# Designing a nanobody against a DUF3426 protein

The target is a DUF3426 domain-containing protein from Methylobacterium, and the sequence here may be just one domain of it.

Target sequence: MAFSLTGPVRADAPLAVEARLHTPPDSHEPQRALVAVSNAGPDAVARLTLACTFLGGDDATLERGTATIGPVAAGETARAEVIYYGWPRARRVACARTGP

Starting nanobody: QVKLEESGGGLVQAGGSLRLSCAASGRTLIILGMGWFRQTPGKERELVAAIRFRTGITHYADSVKGRFTISRDNAKSTVYLQMNSLKPEDTAVYYCAAFYLYERNSYWGPGTQVTVSS

In silico complex, binder last:
């Protein structure tokens, strides 16, 4: 039995935001948060703002960075980078959508 | 061309103090972070202190906390390292380094020798 959801749906569940920390072996290059945003909803998201927090030992905040990403089409994953221009090296990164 | 110049190194007795300076000059680029590193022969280079240039947030290696202070002067594009209560273990070549906005790599100075005698 076919099921069809044909009309626009109100805002879907939040976009899935995943991030991993890329640490170059050479301390001359900055670390980056490699962010993937997956849209499981039926509508494209034209643009969103991400915030990433770079964390050191004992989860002390080293830096915050932002990026704008989009569009993210329905069923697609879009990628972005947020760069940490500093020291010490972060041990991990946490990223989340902050707007809209 | 961007240039980093360290100054203020030298020979000092244990318990003494030194103040290092690192001035960035050349092209006008936006500095985002600066740091002091040190290296002794046969060992890997280590971060001593770092500062976020726009906010002033600092970080120190555990071995220097309470003895060393990093500070900045944004108008002069300069960072300082005040080193107090120096120990023979602080003997090393000290390097200044900086990240600039939109630059893929950091820039490094030639280093300055700090020697602490017992």
């Amino acid at each position: 039995m076919a099921f069809s959801l044909t009309g626009p749906v109100r805002a879907d569940a939040p976009l899935a935001v995943e991030a991993r920390l890329h640490t170059p072996p050479d301390s001359h290059e900055p670390q980056r948060a490699l962010v993937a945003v997956s849209n499981a909803g039926p509508d494209a998201v034209a643009r969103l703002t991400l915030a990433c927090t770079f964390l050191g030992g004992d989860d002390a905040t080293l830096e915050r960075g932002t990026a704008t990403i989009g569009p993210v089409a329905a069923g697609e994953t879009a990628r972005a980078e947020v760069i940490y221009y500093g020291w010490p090296r972060a041990r991990r990164v946490a990223c989340a959508r902050t707007g809209p | 061309q961007v240039k980093l110049e360290e100054s203020g190194g030298g020979l000092v007795q244990a318990g003494g103090s030194l103040r290092l300076s690192c001035a960035a000059s050349g092209r006008t680029l936006i500095i985002l972070g600066m740091g002091w590193f040190r290296q002794t022969p046969g060992k890997e280079r280590e971060l001593v202190a770092a500062i976020r240039f726009r906010t002033g947030i600092t970080h120190y290696a555990d071995s220097v906390k309470g003895r060393f202070t990093i500070s900045r002067d944004n108008a002069k594009s300069t960072v300082y390292l005040q080193m107090n209560s120096l120990k023979p273990e602080d003997t090393a070549v000290y390097y200044c380094a900086a990240f600039y906005l939109y630059e893929r790599n950091s820039y490094w100075g030639p280093g300055t020798q700090v020697t602490v005698s017992s």

The site spans two target loops, His28 to Pro30 and Tyr84 to Pro88, and nearby strands carrying Arg32, Leu62, Glu63, Arg64, Glu81 and Ile83. Numbering runs sequentially along each chain, without an antibody scheme, and every substitution is in the binder. All structures and outcomes are computed predictions, so real binding may differ.

## CDR2 and CDR3 at the edges of the site

Is Arg52Phe + Ser106Ala predicted to improve on the starting design? No, it is a large step backward. In CDR2, Arg52 makes a salt bridge with target Glu63 and a hydrogen bond to the target's Tyr85 backbone, while Ser106 in CDR3 hydrogen-bonds to target His28. The variant has no reliable pose, so what replaces these contacts is unknown.

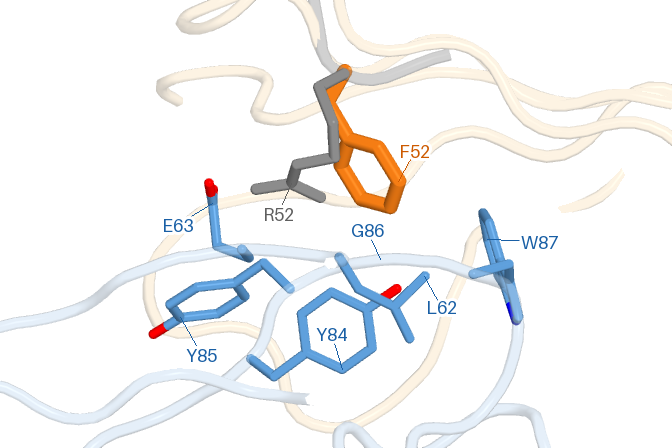
Arg52Phe is overlaid on the earlier pose near target Glu63 and Tyr85, with the old side chain gray, the new one orange and the target blue. In every panel, a dashed line is a polar contact in that particular model; a bond that most other predictions lack is treated as absent in the text.

Would Arg52Asn + Phe99Leu + Asn105Ser lose grip on the target? No, its predicted grip tightens, and it becomes the current lead. Asn52 hydrogen-bonds to target Glu63, and binder Arg54 takes over the salt bridge. In CDR3, Leu99 keeps phenylalanine's packing on target Pro30, Tyr85, Gly86 and Trp87 but leaves Glu29, while position 105 stays peripheral. Target His28 trades binder Ser106 for framework Phe37 and Arg45. No single substitution can take the credit.

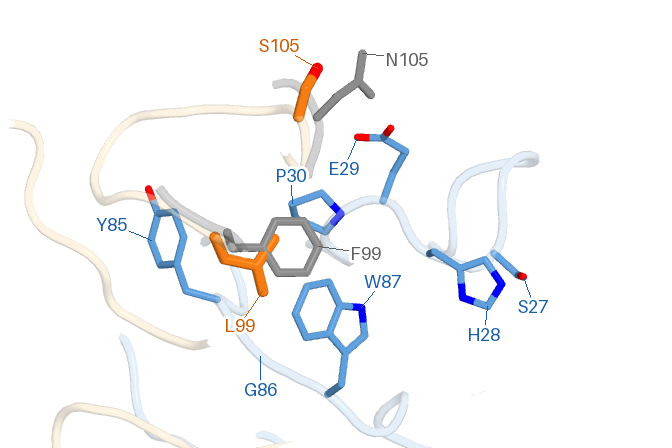
Phe99Leu and Asn105Ser are shown with target His28 to Pro30 and Tyr85 to Trp87.

Does Asn52Phe + Ser105Asn improve predicted binding? No, it makes it much worse. Phenylalanine cannot make Asn52's hydrogen bond to target Glu63, and Ser105 only brushes target Glu29 and Pro30. Without a credible pose, the cause stays open.

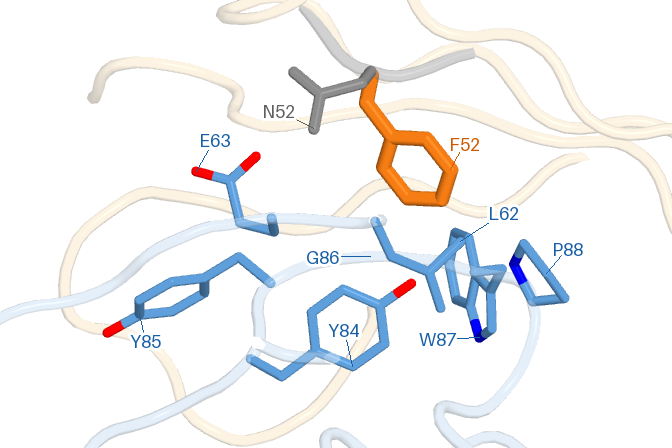
Asn52Phe is overlaid on the earlier pose near target Leu62, Glu63 and Tyr84.

## Around the target's Trp87

Is Gly33Ala + Ser106Ala expected to beat the current lead? Yes, and both substitutions carry forward. In CDR1, Ala33 packs on target Trp87, which glycine hardly reaches, perhaps filling a small gap. Ala106 keeps the hydrogen bond to target Glu29, since that bond uses the binder's backbone. The gain comes despite binder Leu101 losing its packing on target Tyr85.

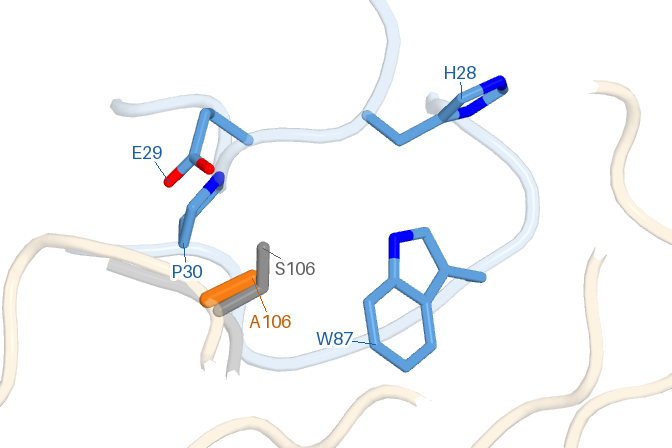
Ser106Ala is shown with target His28, Glu29, Pro30 and Trp87.

Would Ala97Asp + Ser105Ala loosen the modelled grip? Yes, greatly. Ala97 in CDR3 lies against target Trp87. Aspartate keeps that contact and hydrogen-bonds to target His28, but the pose shifts: Phe37 and Arg45 release His28, and binder Arg104 loses a salt bridge with target Glu81. Ala105 makes no lasting contact. Burying a charge beside the tryptophan is a plausible cost.

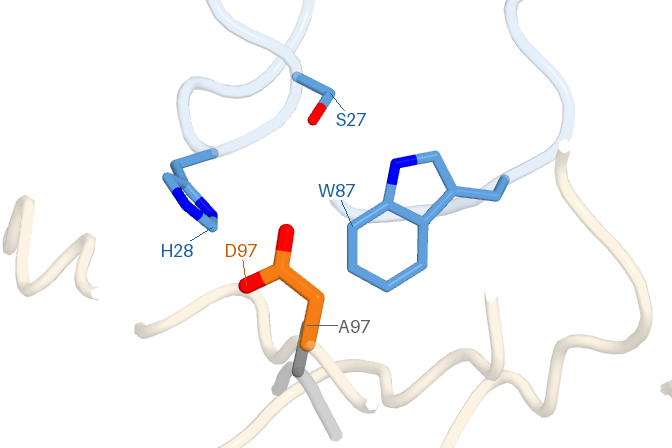
Ala97Asp is shown with target Ser27, His28 and Trp87.

Does Asn52Phe + Leu99Met improve predicted binding? Yes, and this becomes the current lead. Phe52 exchanges one hydrogen bond for packing across target Leu62, Glu63, Tyr84 and Gly86. Flexible Met99 keeps leucine's partners, Leu101 returns to target Tyr85, and Ala106 reaches target Trp87. Binder Arg54 also nears the like charge of target Arg64. Phe52 appears in two earlier, much poorer designs, so its value seems to depend on the surrounding sequence.

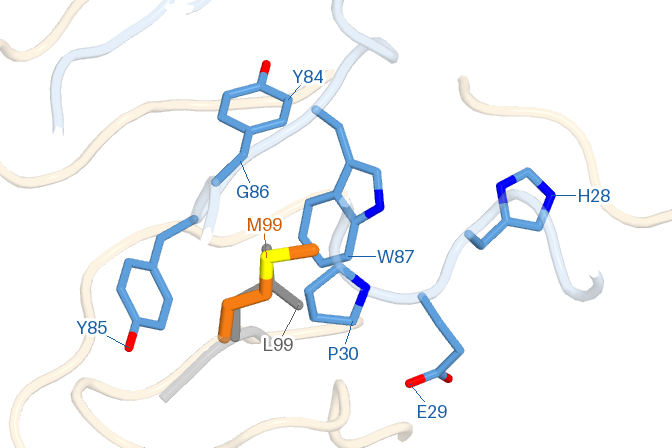
Leu99Met is shown with target Pro30 and Tyr84 to Trp87.

## CDR1 and CDR2 beside the target's Glu63 and Tyr85

Is Leu32Ala + Phe52Asn predicted to be an improvement? No, it is a step backward. Ala32 still meets target Tyr85, though with less nonpolar surface than leucine. Asn52 trades the ring's broad packing for a hydrogen bond to target Glu63, and Ala106 leaves target Trp87. Thinner packing probably explains the loss.

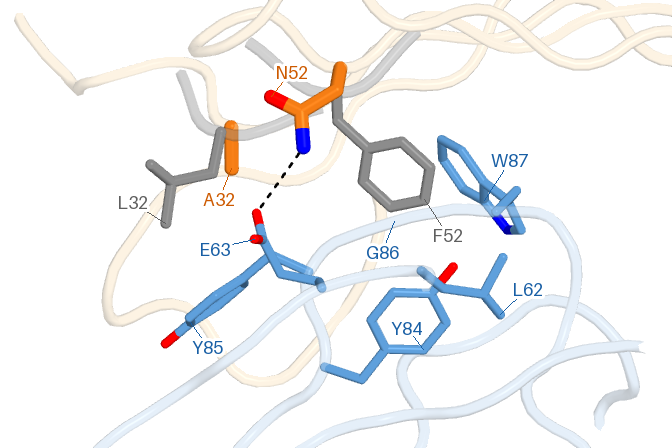
Phe52Asn and Leu32Ala are shown with target Leu62, Glu63, Tyr84 and Tyr85.

Would Leu32Trp + Ala50Ser + Phe52Arg lose grip? Yes, the predicted grip loosens. Trp32 stays on target Tyr85 and hydrogen-bonds to Glu63. Ser50 adds a bond to the target's Trp87 backbone, while Arg52 bonds to its Leu62 backbone and pairs with Glu63. But Phe52's packing and Arg54's salt bridge disappear. Polar groups must shed water to pair up, so extra bonds need not repay lost packing.

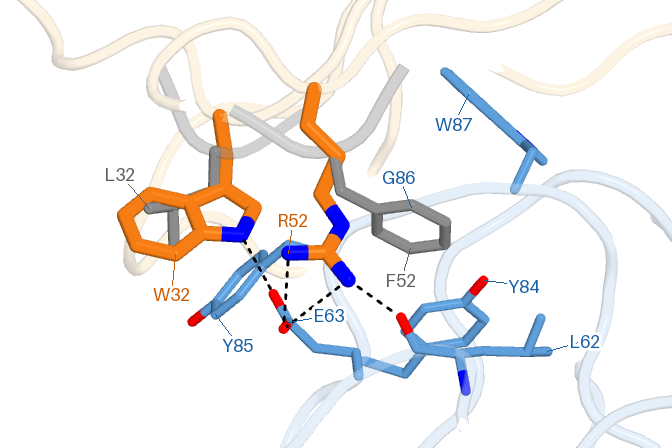
Phe52Arg and Leu32Trp are shown with target Leu62, Glu63 and Tyr85.

Does Arg54Leu + Leu101Gln help predicted binding? No, it makes it worse. Leu54 has no steady contact, giving up the salt bridge with target Glu63 along with the possible repulsion from Arg64. Polar Gln101 merely grazes target Tyr85, where leucine packs. Either loss could matter.

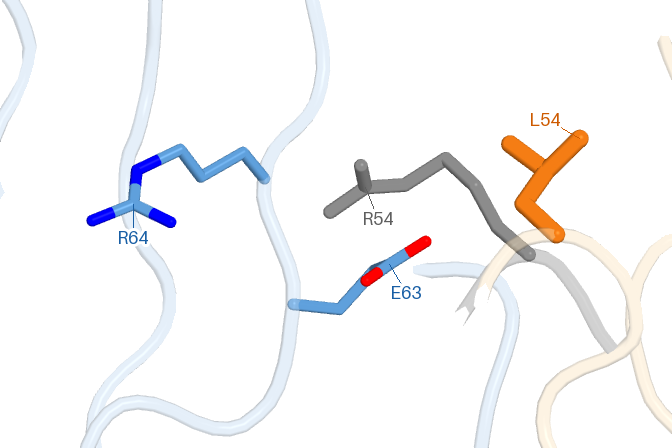
Arg54Leu is shown with target Glu63 and Arg64.

Is Ala33Thr + His59Tyr expected to outdo the current lead? No, it falls behind. Ala33 now touches the target only lightly, whereas Thr33 packs on target Gly86 and Trp87 and hydrogen-bonds to the Tyr85 backbone. Tyr59 in CDR2 rests on target Pro88, as histidine does. These contacts do not explain the decline.

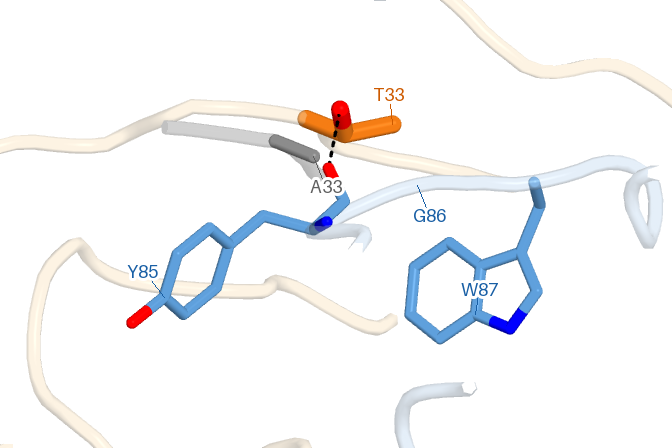
Ala33Thr is shown with target Tyr85, Gly86 and Trp87.

Would Leu32Gln + Gly35Arg weaken the modelled grip? Yes, sharply, and no dependable pose emerges. Glutamine replaces a nonpolar partner of target Tyr85. Gly35 lies at the edge of target Trp87, where a long, charged arginine may have no room.

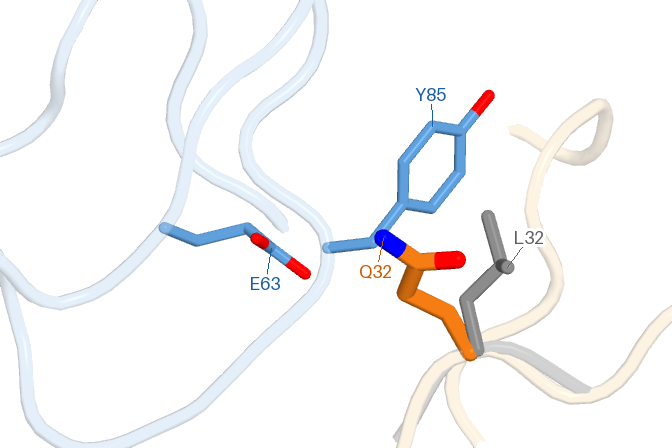
Leu32Gln is overlaid on the earlier pose near target Glu63 and Tyr85.

Does Met34Val + Phe52Asn improve predicted binding? No, it worsens it. Position 34 in CDR1 scarcely meets target Trp87 with either side chain. Asn52 only skims target Leu62 and Glu63, so the ring's packing goes without even a hydrogen bond in return.

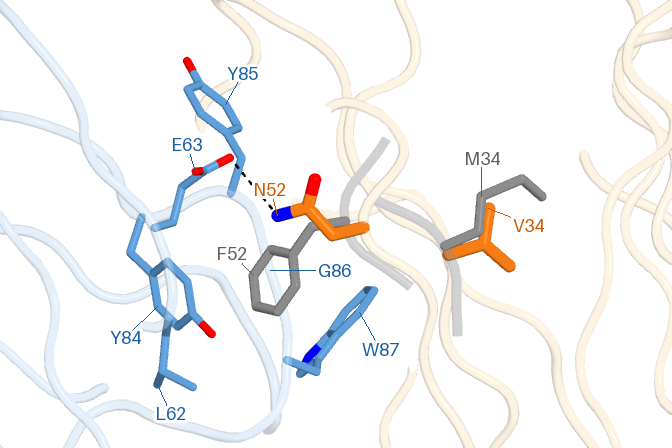
Phe52Asn and Met34Val are shown with target Leu62, Glu63 and Tyr84 to Trp87.

## CDR3 and CDR2 across the target's loops and strands

Is Met99Phe + Ala106Pro predicted to be an advance? No, it is a major setback, with no convincing pose. Met99 nestles between both target loops, and Ala106 makes a backbone hydrogen bond to target Glu29. Proline lacks an amide hydrogen and constrains the loop, making it a suspect, since the starting design accommodates Phe99.

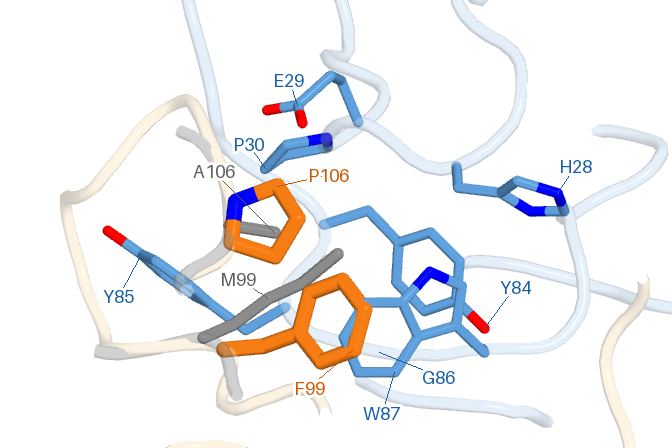
Met99Phe and Ala106Pro are overlaid on the earlier pose near target Glu29, Pro30 and Trp87.

Would Phe52Asn + Arg104Ser lose grip? Yes, it is expected to loosen. Asn52 again swaps packing for a bond to target Glu63. In CDR3, Ser104 just brushes target Pro30 and Arg32, removing a like-charge encounter with Arg32 but also the salt bridge with target Glu81.

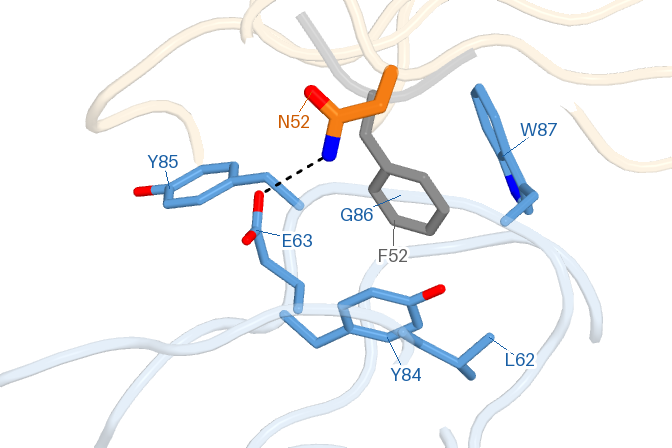
Phe52Asn is shown with target Leu62, Glu63, Tyr84 and Gly86.

Does Ala50Leu + Leu101Phe + Ser105Asp improve predicted binding? No, it becomes far worse, and the pose is unresolved. Ala50 and Leu101 already pack on target Trp87 and Tyr85, respectively, so larger residues may crowd them. Asp105 could also be repelled by target Glu29, which serine lightly touches.

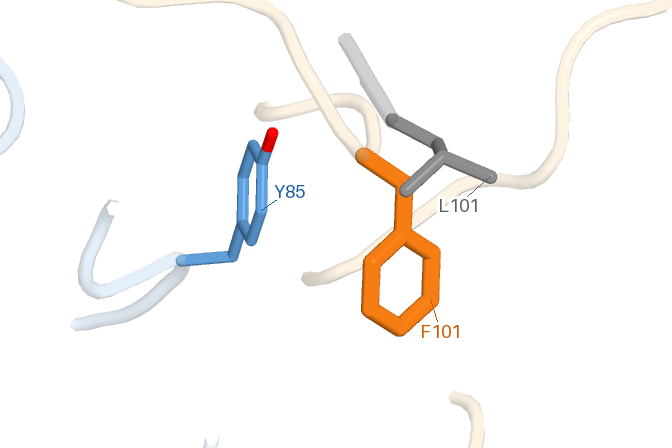
Leu101Phe is overlaid on the earlier pose beside target Tyr85.

Is Phe52Asn + Met99Ile expected to surpass the current lead? No, it is a step back. Ile99 keeps methionine's partners, but Asn52 again offers only its bond to target Glu63, and Ala106 slips off target Trp87. Every design reverting Phe52 to asparagine declines, which suggests the ring matters here, though none changes it alone.

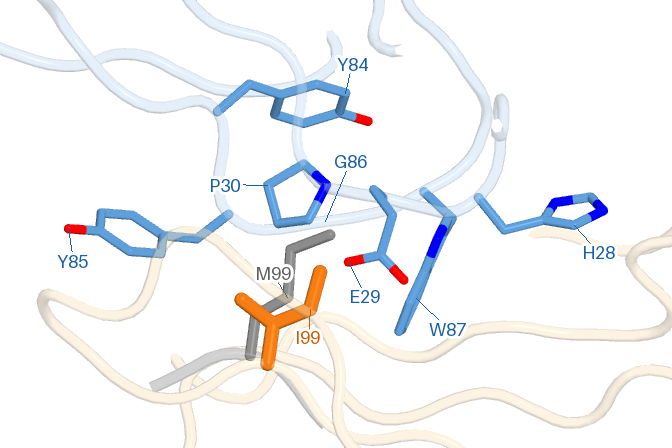
Met99Ile is shown with target Pro30 and Tyr84 to Trp87.

Would Phe52Tyr + Ser105Gly + Ala106Ser loosen the predicted grip? Yes, by a wide margin. Tyr52 keeps most of the ring's packing, leaves target Glu63, and hydrogen-bonds to target Tyr84 and the Trp87 backbone. Gly105 stays peripheral, while Ser106 adds a bond to target Glu29 but leaves Trp87. Buried hydroxyls or a floppier CDR3 might contribute, but the contacts hardly explain so large a drop.

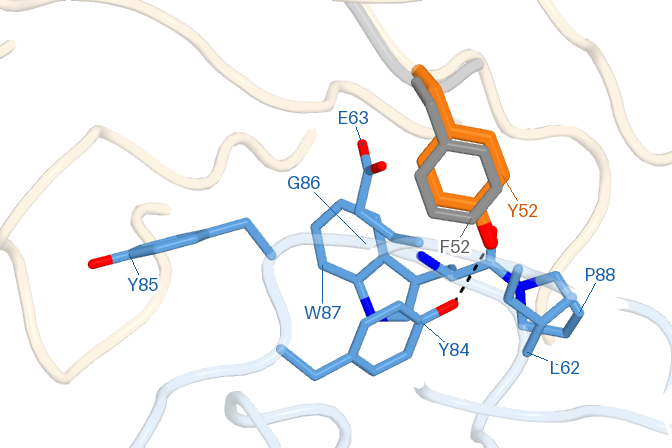
Phe52Tyr is shown with target Leu62, Glu63, Tyr84 and Trp87.

Does Arg54Gly + Ser105Phe improve predicted binding? No, it makes it much worse. Glycine cannot form Arg54's salt bridge with target Glu63, and phenylalanine adds bulk where serine grazes target Glu29 and Pro30. No trustworthy pose is available to separate these effects.

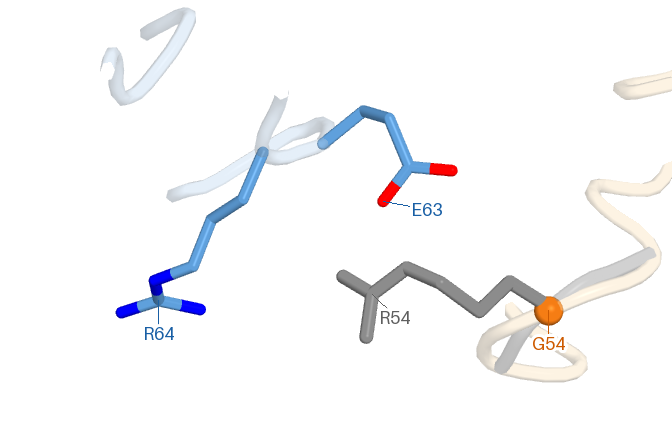
Arg54Gly is overlaid on the earlier pose near target Glu63 and Arg64.

## What the target wants

The best design carries Gly33Ala + Arg52Phe + Phe99Met + Asn105Ser + Ser106Ala. It is predicted to be far better than the start, with a confidently modelled interface.

Final sequence: QVKLEESGGGLVQAGGSLRLSCAASGRTLIILAMGWFRQTPGKERELVAAIFFRTGITHYADSVKGRFTISRDNAKSTVYLQMNSLKPEDTAVYYCAAMYLYERSAYWGPGTQVTVSS

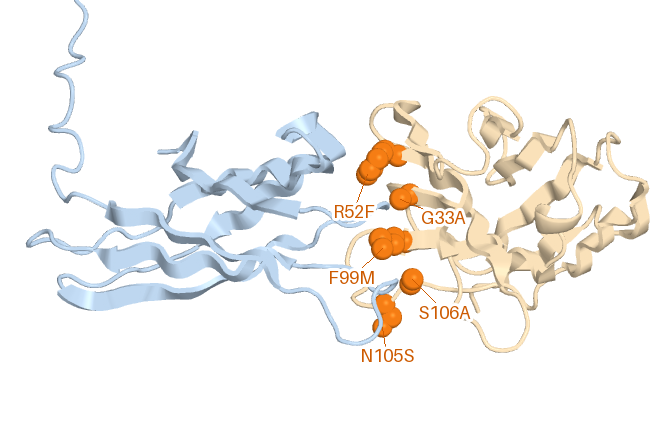
The final complex shows the target in pale blue, the binder in pale orange and the changed side chains as orange spheres.

The predictions favor a nonpolar pocket around target Trp87, with small alanines at binder positions 50, 97 and 106 and larger walls from Phe37, Leu47 and Met99. Binder Leu32 and Leu101 flank target Tyr85, while Leu47 and His59 cover target Pro88. Alongside Met99, phenylalanine is preferred at binder position 52, spanning target Leu62, Glu63, Tyr84 and Gly86.

At the rim, the predictions favor keeping binder Arg54 and Arg104 paired with target Glu63 and Glu81, despite nearby positive charges. Framework Phe37, Arg45 and Trp108 hold target His28, and the backbones of binder Tyr102 and Ala106 bond to target Tyr85 and Glu29, respectively. Alanine at 33 and serine at 105 complete the preferred set.

The predictions argue against charge or bulk in the Trp87 pocket, proline at binder position 106, and trading packing for extra hydrogen bonds. Because every substitution comes with others, these preferences are inferences from combinations.